# Nanobody edits against toxin HigB-2

The target was toxin HigB-2 from Omnitrophica bacterium RIFCSPHIGHO2_02_FULL_51_18.

Target sequence: MQFIETTVFTKLICELLSEKEYWGLQTALAGNPKAGDLIPGGRGLRKIRWRSGKKGKGKSGGIRVIYYCFSTERLYMIYAYEKSKQGDLTKHQLKVLSAYVVKGVL

Starting nanobody, numbered sequentially like the target: QVQLVESGGGLVQPGGSLRLSCAASRSISDMLSVGWYRQAPGKERESVASHLFGGTTIYADSVKGRFTISRDNAKNTVYLQMNSLKPEDTAVYYCTTEEAGVRGASWGQGTQVTVSS

Predicted starting complex, target first:
Amino acid sequence: MQFIETTVFTKLICELLSEKEYWGLQTALAGNPKAGDLIPGGRGLRKIRWRSGKKGKGKSGGIRVIYYCFSTERLYMIYAYEKSKQGDLTKHQLKVLSAYVVKGVL
Amino acid sequence: QVQLVESGGGLVQPGGSLRLSCAASRSISDMLSVGWYRQAPGKERESVASHLFGGTTIYADSVKGRFTISRDNAKNTVYLQMNSLKPEDTAVYYCTTEEAGVRGASWGQGTQVTVSS
């Protein structure tokens, strides 16, 4: 399984997850690349929920990871954000992020 | 490619402040990241500060609490406020942007910052 990260994803995931937590996410996606839900209007982008222990004492924060399943052996890790800061991506945000897929930069 | 022009560098004493500006040739509002890197003589270029899509800011540990990145989308300009400057901050500072759907980052030509007593 190949995980290809955007530079923005790499910076965000280091802030949001420990190395162990990110390995857990990668392991889960390696076992089921389509575990994340397709985002309506996302042009194939998927959203998966993950738990982060970095946010708080006694309660873990939830994050959302946005990725694209190119094949069963290649995933593109596009974006990540905290649930507490944002619920769903807007249509405009999805359009911007989907440019990684539509324009073929991946 | 977006064109980026840095300004505001110069010579300053330790403990001083500088504000770097980076003018972009077009809109930066939908850039996935805008940021600042620096390169000291004999060292590899390193990330200093980034302002990411969605509003997150990220700083190198060596500059946290001293440097602040900001942007003015109406003016297509990115700023780096540098306070409590140290000799270790001496470097060429580069503005950079990344766009979704564009391979690679765009870079300015850099501005020299020298912190010396």
């Amino acid at each position: 399984m190949q995980f290809i990260e955007t530079t923005v994803f790499t910076k965000l995931i280091c802030e949001l997850l420990s190395e162990k937590e990110y390995w857990g996410l990668q392991t889960a996606l390696a076992g089921n690349p389509k575990a994340g839900d397709l985002i309506p209007g996302g042009r194939g982008l998927r959203k998966i929920r993950w738990r982060s222990g970095k946010k708080g004492k006694g309660k873990s924060g939830g994050i959302r990871v946005i990725y694209y399943c190119f094949s069963t052996e290649r995933l593109y890790m596009i974006y990540a954000y905290e649930k507490s800061k944002q619920g769903d991506l807007t249509k405009h945000q999805l359009k911007v992020l989907s440019a990684y897929v539509v324009k073929g930069v991946l | 490619q977006v064109q980026l022009v840095e300004s505001g560098g110069g010579l300053v004493q330790p403990g001083g402040s500088l504000r770097l500006s980076c003018a972009a040739s077009r809109s930066i509002s939908d850039m996935l990241s805008v940021g600042w890197y620096r390169q000291a003589p004999g060292k590899e270029r390193e990330s200093v500060a980034s302002h990411l899509f969605g509003g997150t800011t990220i700083y190198a540990d060596s500059v946290k609490g001293r440097f602040t990145i900001s942007r003015d989308n109406a003016k297509n300009t990115v700023y780096l406020q540098m306070n409590s400057l140290k000799p270790e901050d001496t470097a060429v500072y580069y503005c950079t942007t990344e766009e979704a759907g564009v391979r690679g980052a765009s870079w300015g030509q850099g501005t020299q910052v020298t912190v010396s007593s």

All structures and binding effects here were predicted by computation, not measured.

## Round 1: F53Y

After F53Y, the binder showed a predicted gain in affinity over the starting design. In CDR2, Tyr53 kept phenylalanine's backbone hydrogen bond to target Tyr79 and its packing against Tyr79, Gln93 and Val96, but lost Leu97. The added hydroxyl had no evident partner, so the gain may have come from new packing elsewhere: binder Asp30 against target His92, and binder Leu32 against target Val8. The edit was kept.

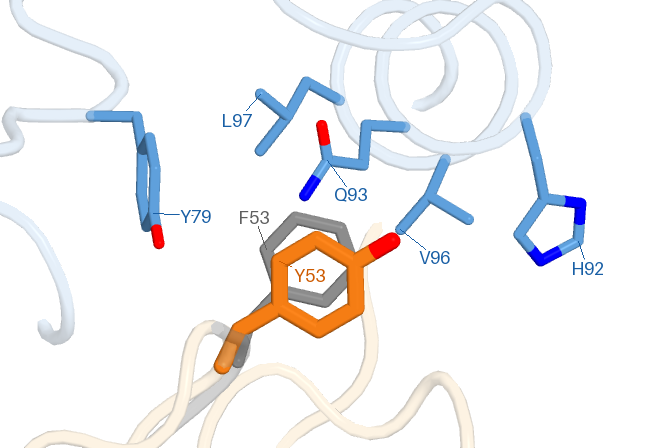
F53Y near target Tyr79, Gln93, Val96 and Leu97, with the old side chain gray, the new one orange and target residues blue. The close-ups each come from a single predicted structure, whose polar contacts are dashed; the discussion ignores those that don't recur across predictions.

## Round 2: L32A

Carrying L32A, the binder improved in predicted binding over the best design so far. Leu32 in CDR1 had packed against target Val8 and Tyr100, which alanine only grazed, while binder Tyr53 now reached target Leu97. The smaller side chain may have let CDR2 settle better. This edit was also kept.

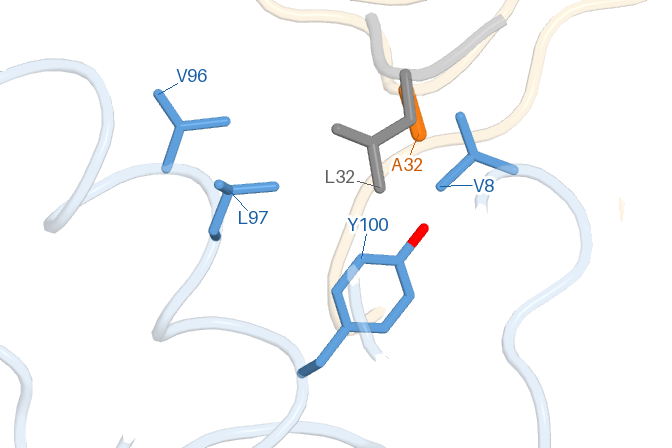
L32A beside target Val8 and Tyr100.

## Round 3: Y53L, T56L and G101D

The binder bearing Y53L, T56L and G101D was predicted to engage the target far less tightly than the best design so far. No reliable binding pose emerged. Binder Thr56 had rested on target Leu12, and CDR3's Gly101 had skimmed target Ala99, Tyr100 and Lys103, but no single edit could be blamed.

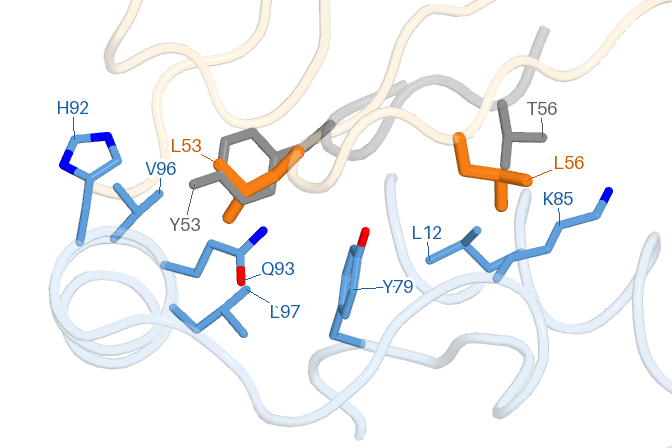
Y53L and T56L near target Leu12, Tyr79 and Val96.

## Round 4: L52F

The L52F variant was expected to bind far less avidly than the best design so far. Like leucine, Phe52 in CDR2 packed against target Val8, Lys11 and Leu12. However, binder Ile58 lost its packing on target Lys11, which formed a salt bridge with binder Glu98. The rigid ring may have fitted this patch poorly.

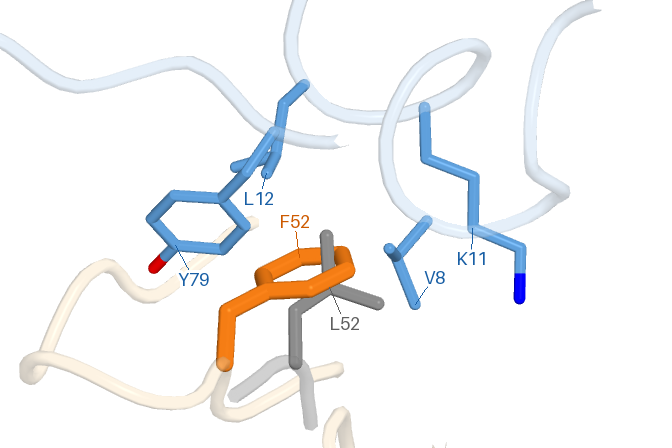
L52F against target Val8, Lys11 and Leu12.

## Round 5: S50T, I58T and E98S

The predicted outcome of S50T, I58T and E98S was a large loss in binding, with no dependable pose. Binder Ser50 had lightly touched target Lys11, Ile58 had packed on Lys11 and Glu15, and Glu98 on Thr7. Shortening the latter two side chains plausibly removed support along this target helix.

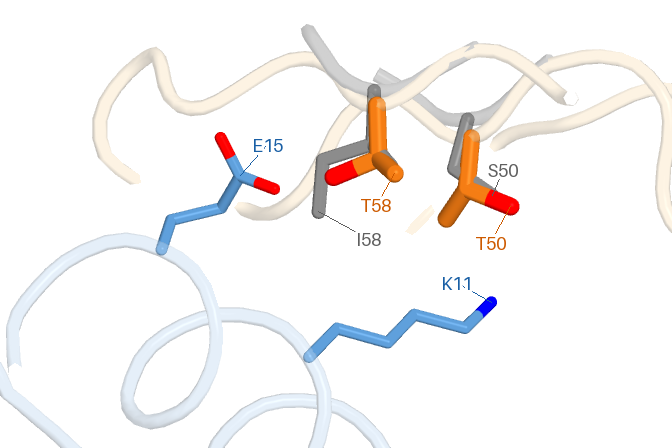
I58T and S50T, laid onto the earlier design's pose, near target Lys11 and Glu15.

## Round 6: Y53L, T56S and I58K

After Y53L, T56S and I58K, predicted affinity fell far below that of the best design so far. Binder Leu53 kept the backbone hydrogen bond to target Tyr79 but no longer packed on it, and Ser56 only brushed target Leu12. Binder Lys58 formed a salt bridge with target Glu15 but left Lys11. The new charge pair apparently could not offset the thinner packing.

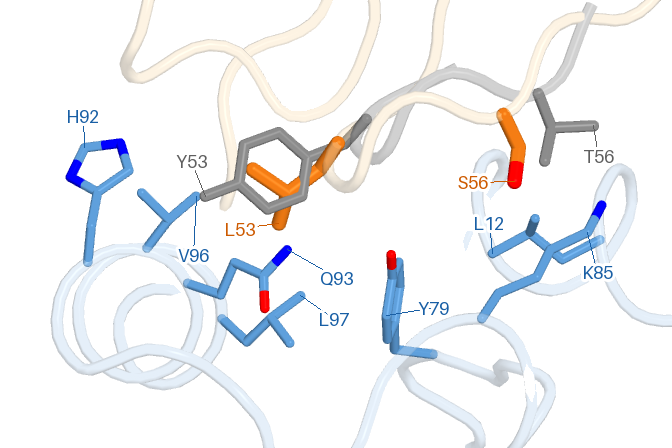
Y53L and T56S near target Leu12, Tyr79 and Val96.

## Round 7: L52Y

Carrying L52Y, the binder was severely impaired in predicted binding. Tyr52 retained target Val8 and Leu12 and reached Tyr79, but both it and binder Ile58 lost their packing on target Lys11. As with phenylalanine, the ring seemed to disturb a close fit.

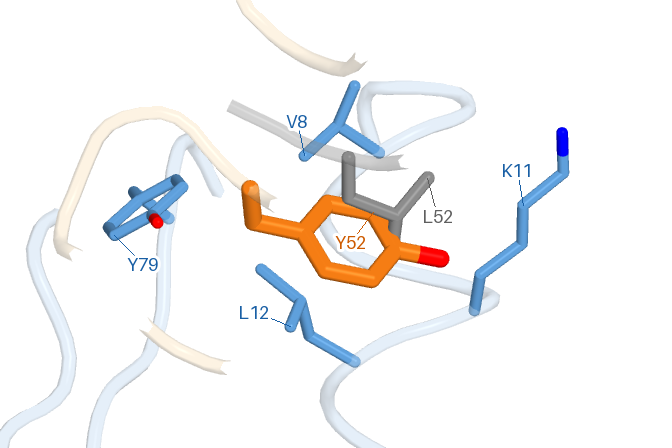
L52Y among target Val8, Lys11, Leu12 and Tyr79.

## Round 8: A100S

The binder bearing A100S was modelled as engaging the target much less tightly than the best design so far. Ser100 in CDR3 kept alanine's packing on target Tyr100 and added Val96, so the contacts did not explain the loss. Burying a hydroxyl without a hydrogen-bond partner may have been costly.

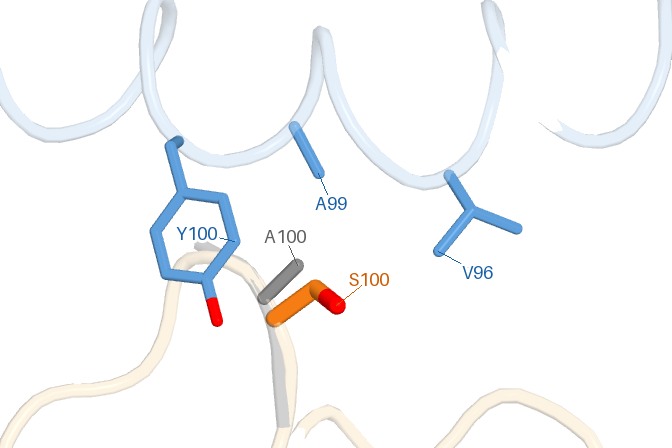
A100S beside target Val96, Ala99 and Tyr100.

## Round 9: L52V, T56E and G101E

The variant with L52V, T56E and G101E was predicted to bind far less avidly, and could not be placed on the target with confidence. It shortened binder Leu52 and put charges where the binder had met target Leu12 and Tyr100. Any of these changes could have disrupted the packing.

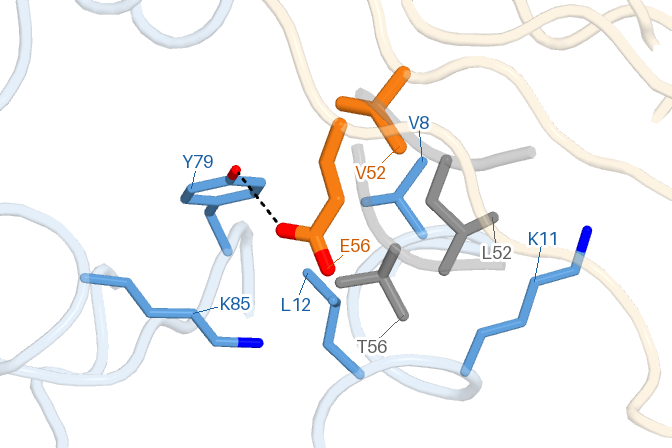
L52V and T56E near target Val8, Lys11 and Leu12.

## Round 10: G54M, E98S and G101W

The computed outcome of G54M, E98S and G101W was a loss in binding. Where the glycines had made only glancing contact, binder Met54 packed around target Tyr79 and Gln93, and Trp101 spread across a surface including target Ile4, Tyr76 and Tyr100. Binder Ser98 only grazed target Thr7. The pose shifted, and binder Tyr53 lost Leu97 and its backbone hydrogen bond to Tyr79 on the target, which may have outweighed the added surface.

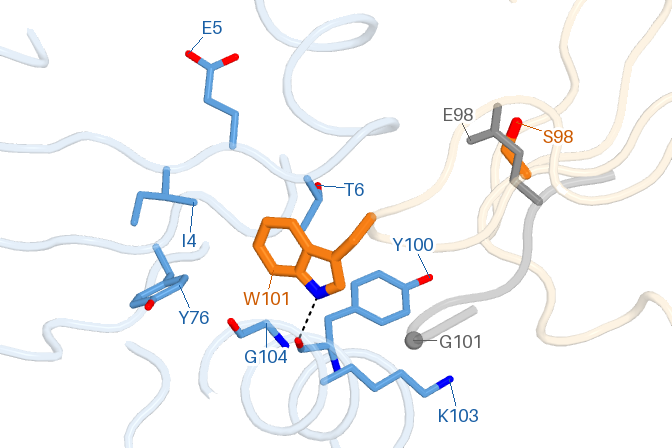
G101W and E98S, with the old binder laid onto the new pose, near target Ile4, Tyr76 and Tyr100.

## Round 11: L52W

After L52W, the binder showed a steep predicted loss in affinity. No reliable pose was found, suggesting that tryptophan was too bulky for leucine's place against target Val8, Lys11 and Leu12.

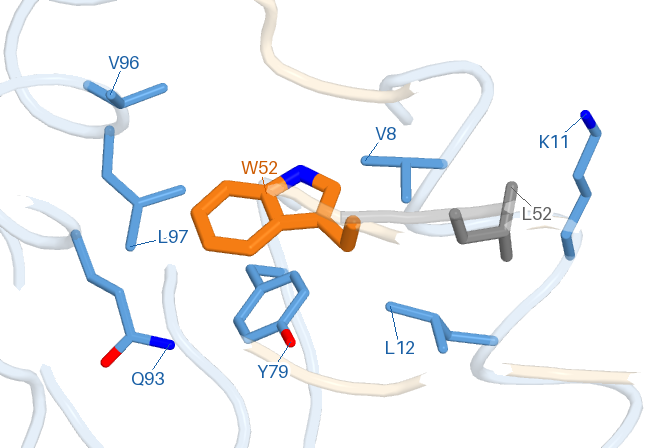
L52W near target Val8, Lys11, Leu12 and Tyr79.

## Round 12: G101N

Carrying G101N, the binder was greatly impaired in computed binding. Asn101 brushed only target Ala99, whereas glycine had also skimmed Tyr100 and Lys103. So small a change in contacts explained little, though CDR3 may have needed glycine's backbone freedom.

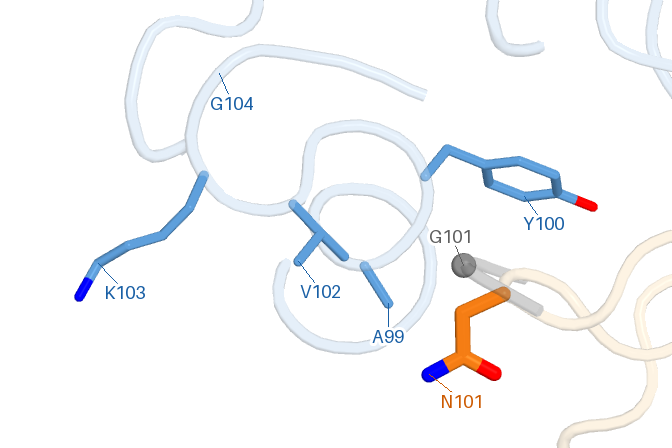
G101N near target Ala99, Tyr100 and Lys103.

## Round 13: S29R, Y53L and A105L

The binder bearing S29R, Y53L and A105L was predicted to engage the target more tightly than the best design so far, still that of round 2. Binder positions 29 and 105 had lacked steady contacts. Now Arg29 in CDR1 packed on target His92 and made a backbone hydrogen bond to it, despite lying near the like-charged Lys95, and Leu105 in CDR3 packed on target Thr7. Leu53 preserved tyrosine's contacts.

Binder Asp30 also gained a salt bridge to target Lys95, and framework Tyr37 a hydrogen bond to target Lys11. Since Y53L had appeared in two losing combinations, its partners probably mattered, though no edit could be credited alone. All three were carried forward.

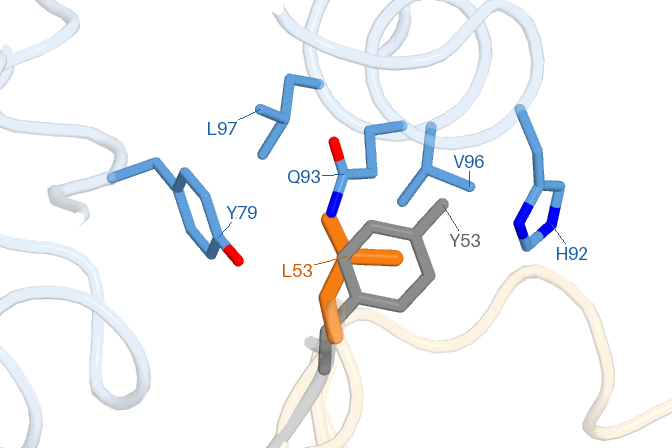
Y53L against target Tyr79, Gln93, Val96 and Leu97.

## Round 14: G104V

The G104V variant was expected to bind much less avidly than the best design so far. Binder Gly104 had grazed target Leu106, whereas valine made no steady contact, and the salt bridge from binder Asp30 to target Lys95 disappeared. A branched residue may have reshaped CDR3 and unsettled the wider interface.

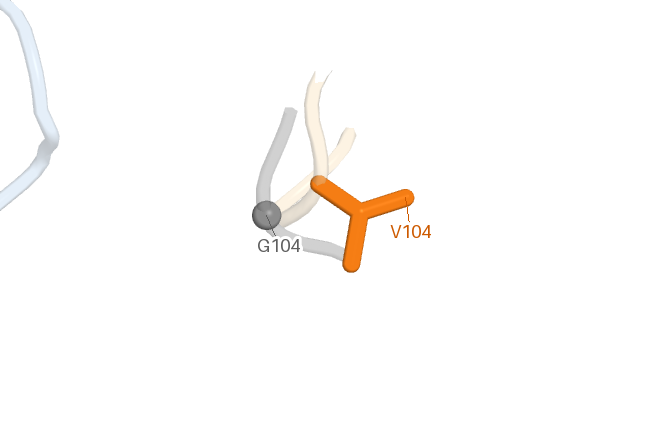
G104V, with no target residue close enough to be drawn.

## Round 15: L53F

The predicted outcome of L53F, which restored the starting residue, was a large loss in binding. Phe53 made the same contacts as leucine, but binder Arg29 lost its backbone hydrogen bond to target His92, and Asp30 its salt bridge to Lys95. In this background, the ring may have hindered the seating of CDR1.

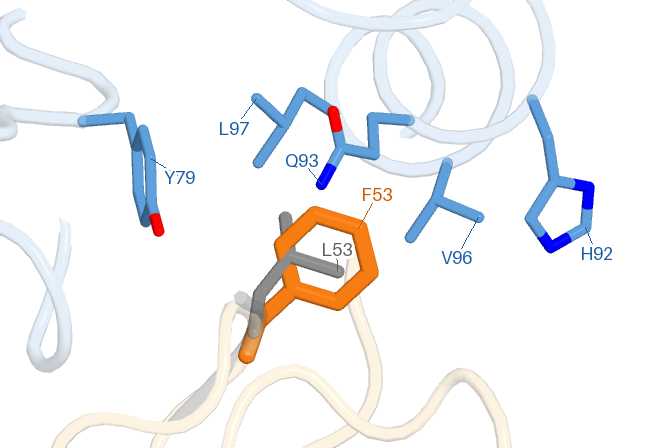
L53F against target Tyr79, Gln93, Val96 and Leu97.

## Round 16: R29V, L52M and R103G

After R29V, L52M and R103G, the binder showed a predicted loss in affinity relative to the best design so far. Binder Met52 kept leucine's contacts and added target Tyr79, but Val29 let go of target His92, and Gly103 gave up arginine's packing on target Leu106. The salt bridge to target Lys95 also vanished. These losses at the edges offered a plausible explanation, although methionine was never tested alone.

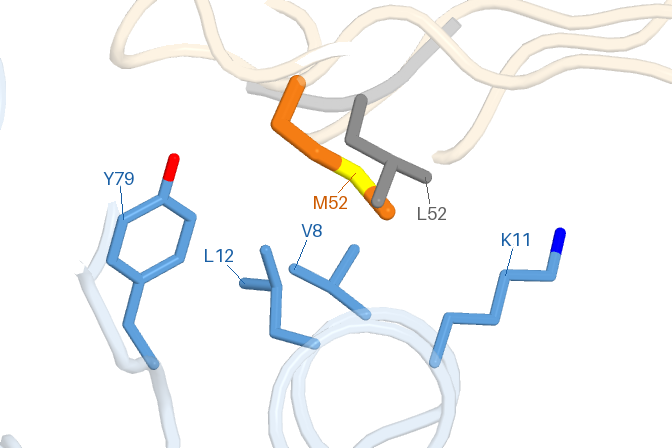
L52M among target Val8, Lys11, Leu12 and Tyr79.

## Round 17: L52K

Carrying L52K, the binder was far weaker in predicted binding, with no trustworthy pose. Lysine would have brought a positive charge against the target's nonpolar Val8 and Leu12 and next to its Lys11, probably an unfavorable setting.

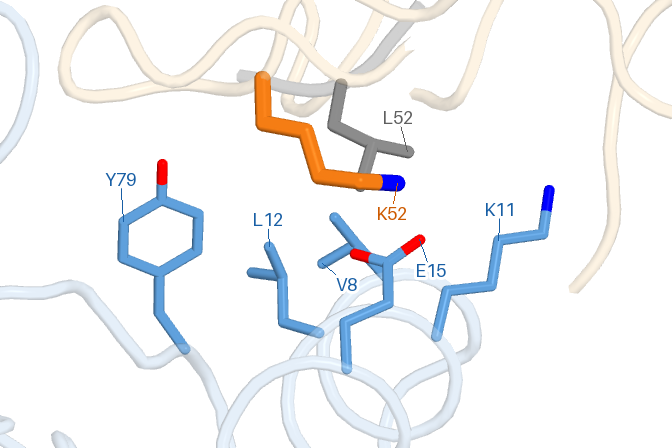
L52K near target Val8, Lys11, Leu12 and Glu15.

## Final design

The best design overall came from round 13 and differed from the start by S29R, L32A, F53L and A105L. It had a confidently modelled interface and far better predicted binding than the starting nanobody.

Final sequence: QVQLVESGGGLVQPGGSLRLSCAASRSIRDMASVGWYRQAPGKERESVASHLLGGTTIYADSVKGRFTISRDNAKNTVYLQMNSLKPEDTAVYYCTTEEAGVRGLSWGQGTQVTVSS

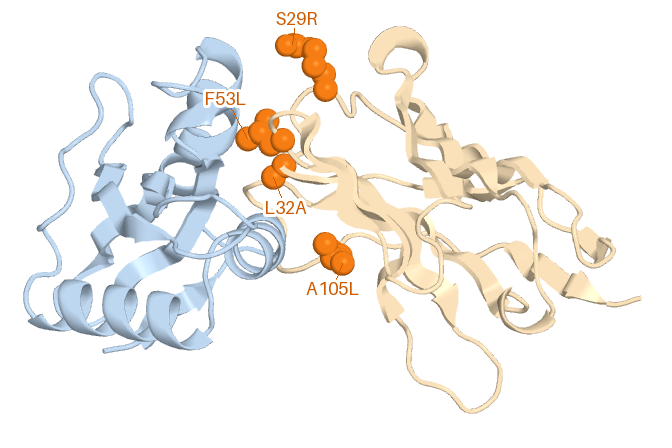
The final complex, with the target pale blue, the binder pale orange and side chains that differ from the start as orange spheres.

## What the target wants from a binder

The predictions favored a compact hydrophobic center in CDR2. Binder Leu52 covered target Val8, Lys11 and Leu12, flanked by Thr56 and Ile58. Binder Leu53 packed on target Tyr79, Gln93, Val96 and Leu97, with a backbone hydrogen bond to Tyr79. Near target Tyr100, small nonpolar alanines were preferred at binder positions 32 and 100.

Around this center, the favored design paired binder Arg29 and Asp30 with target His92 and Lys95, and offered target Lys11 hydrogen bonds from Tyr37, Ser47 and Ser50. Its Glu98 and Leu105 met target Thr7, and its Arg103 met target Leu106.

The predictions argued against aromatic rings or lysine at binder position 52, phenylalanine at 53 in the final background, serine at 100, and replacing the glycines at 101 and 104. Added contact did not reliably help, and was best judged by whether the rest of the interface stayed in place.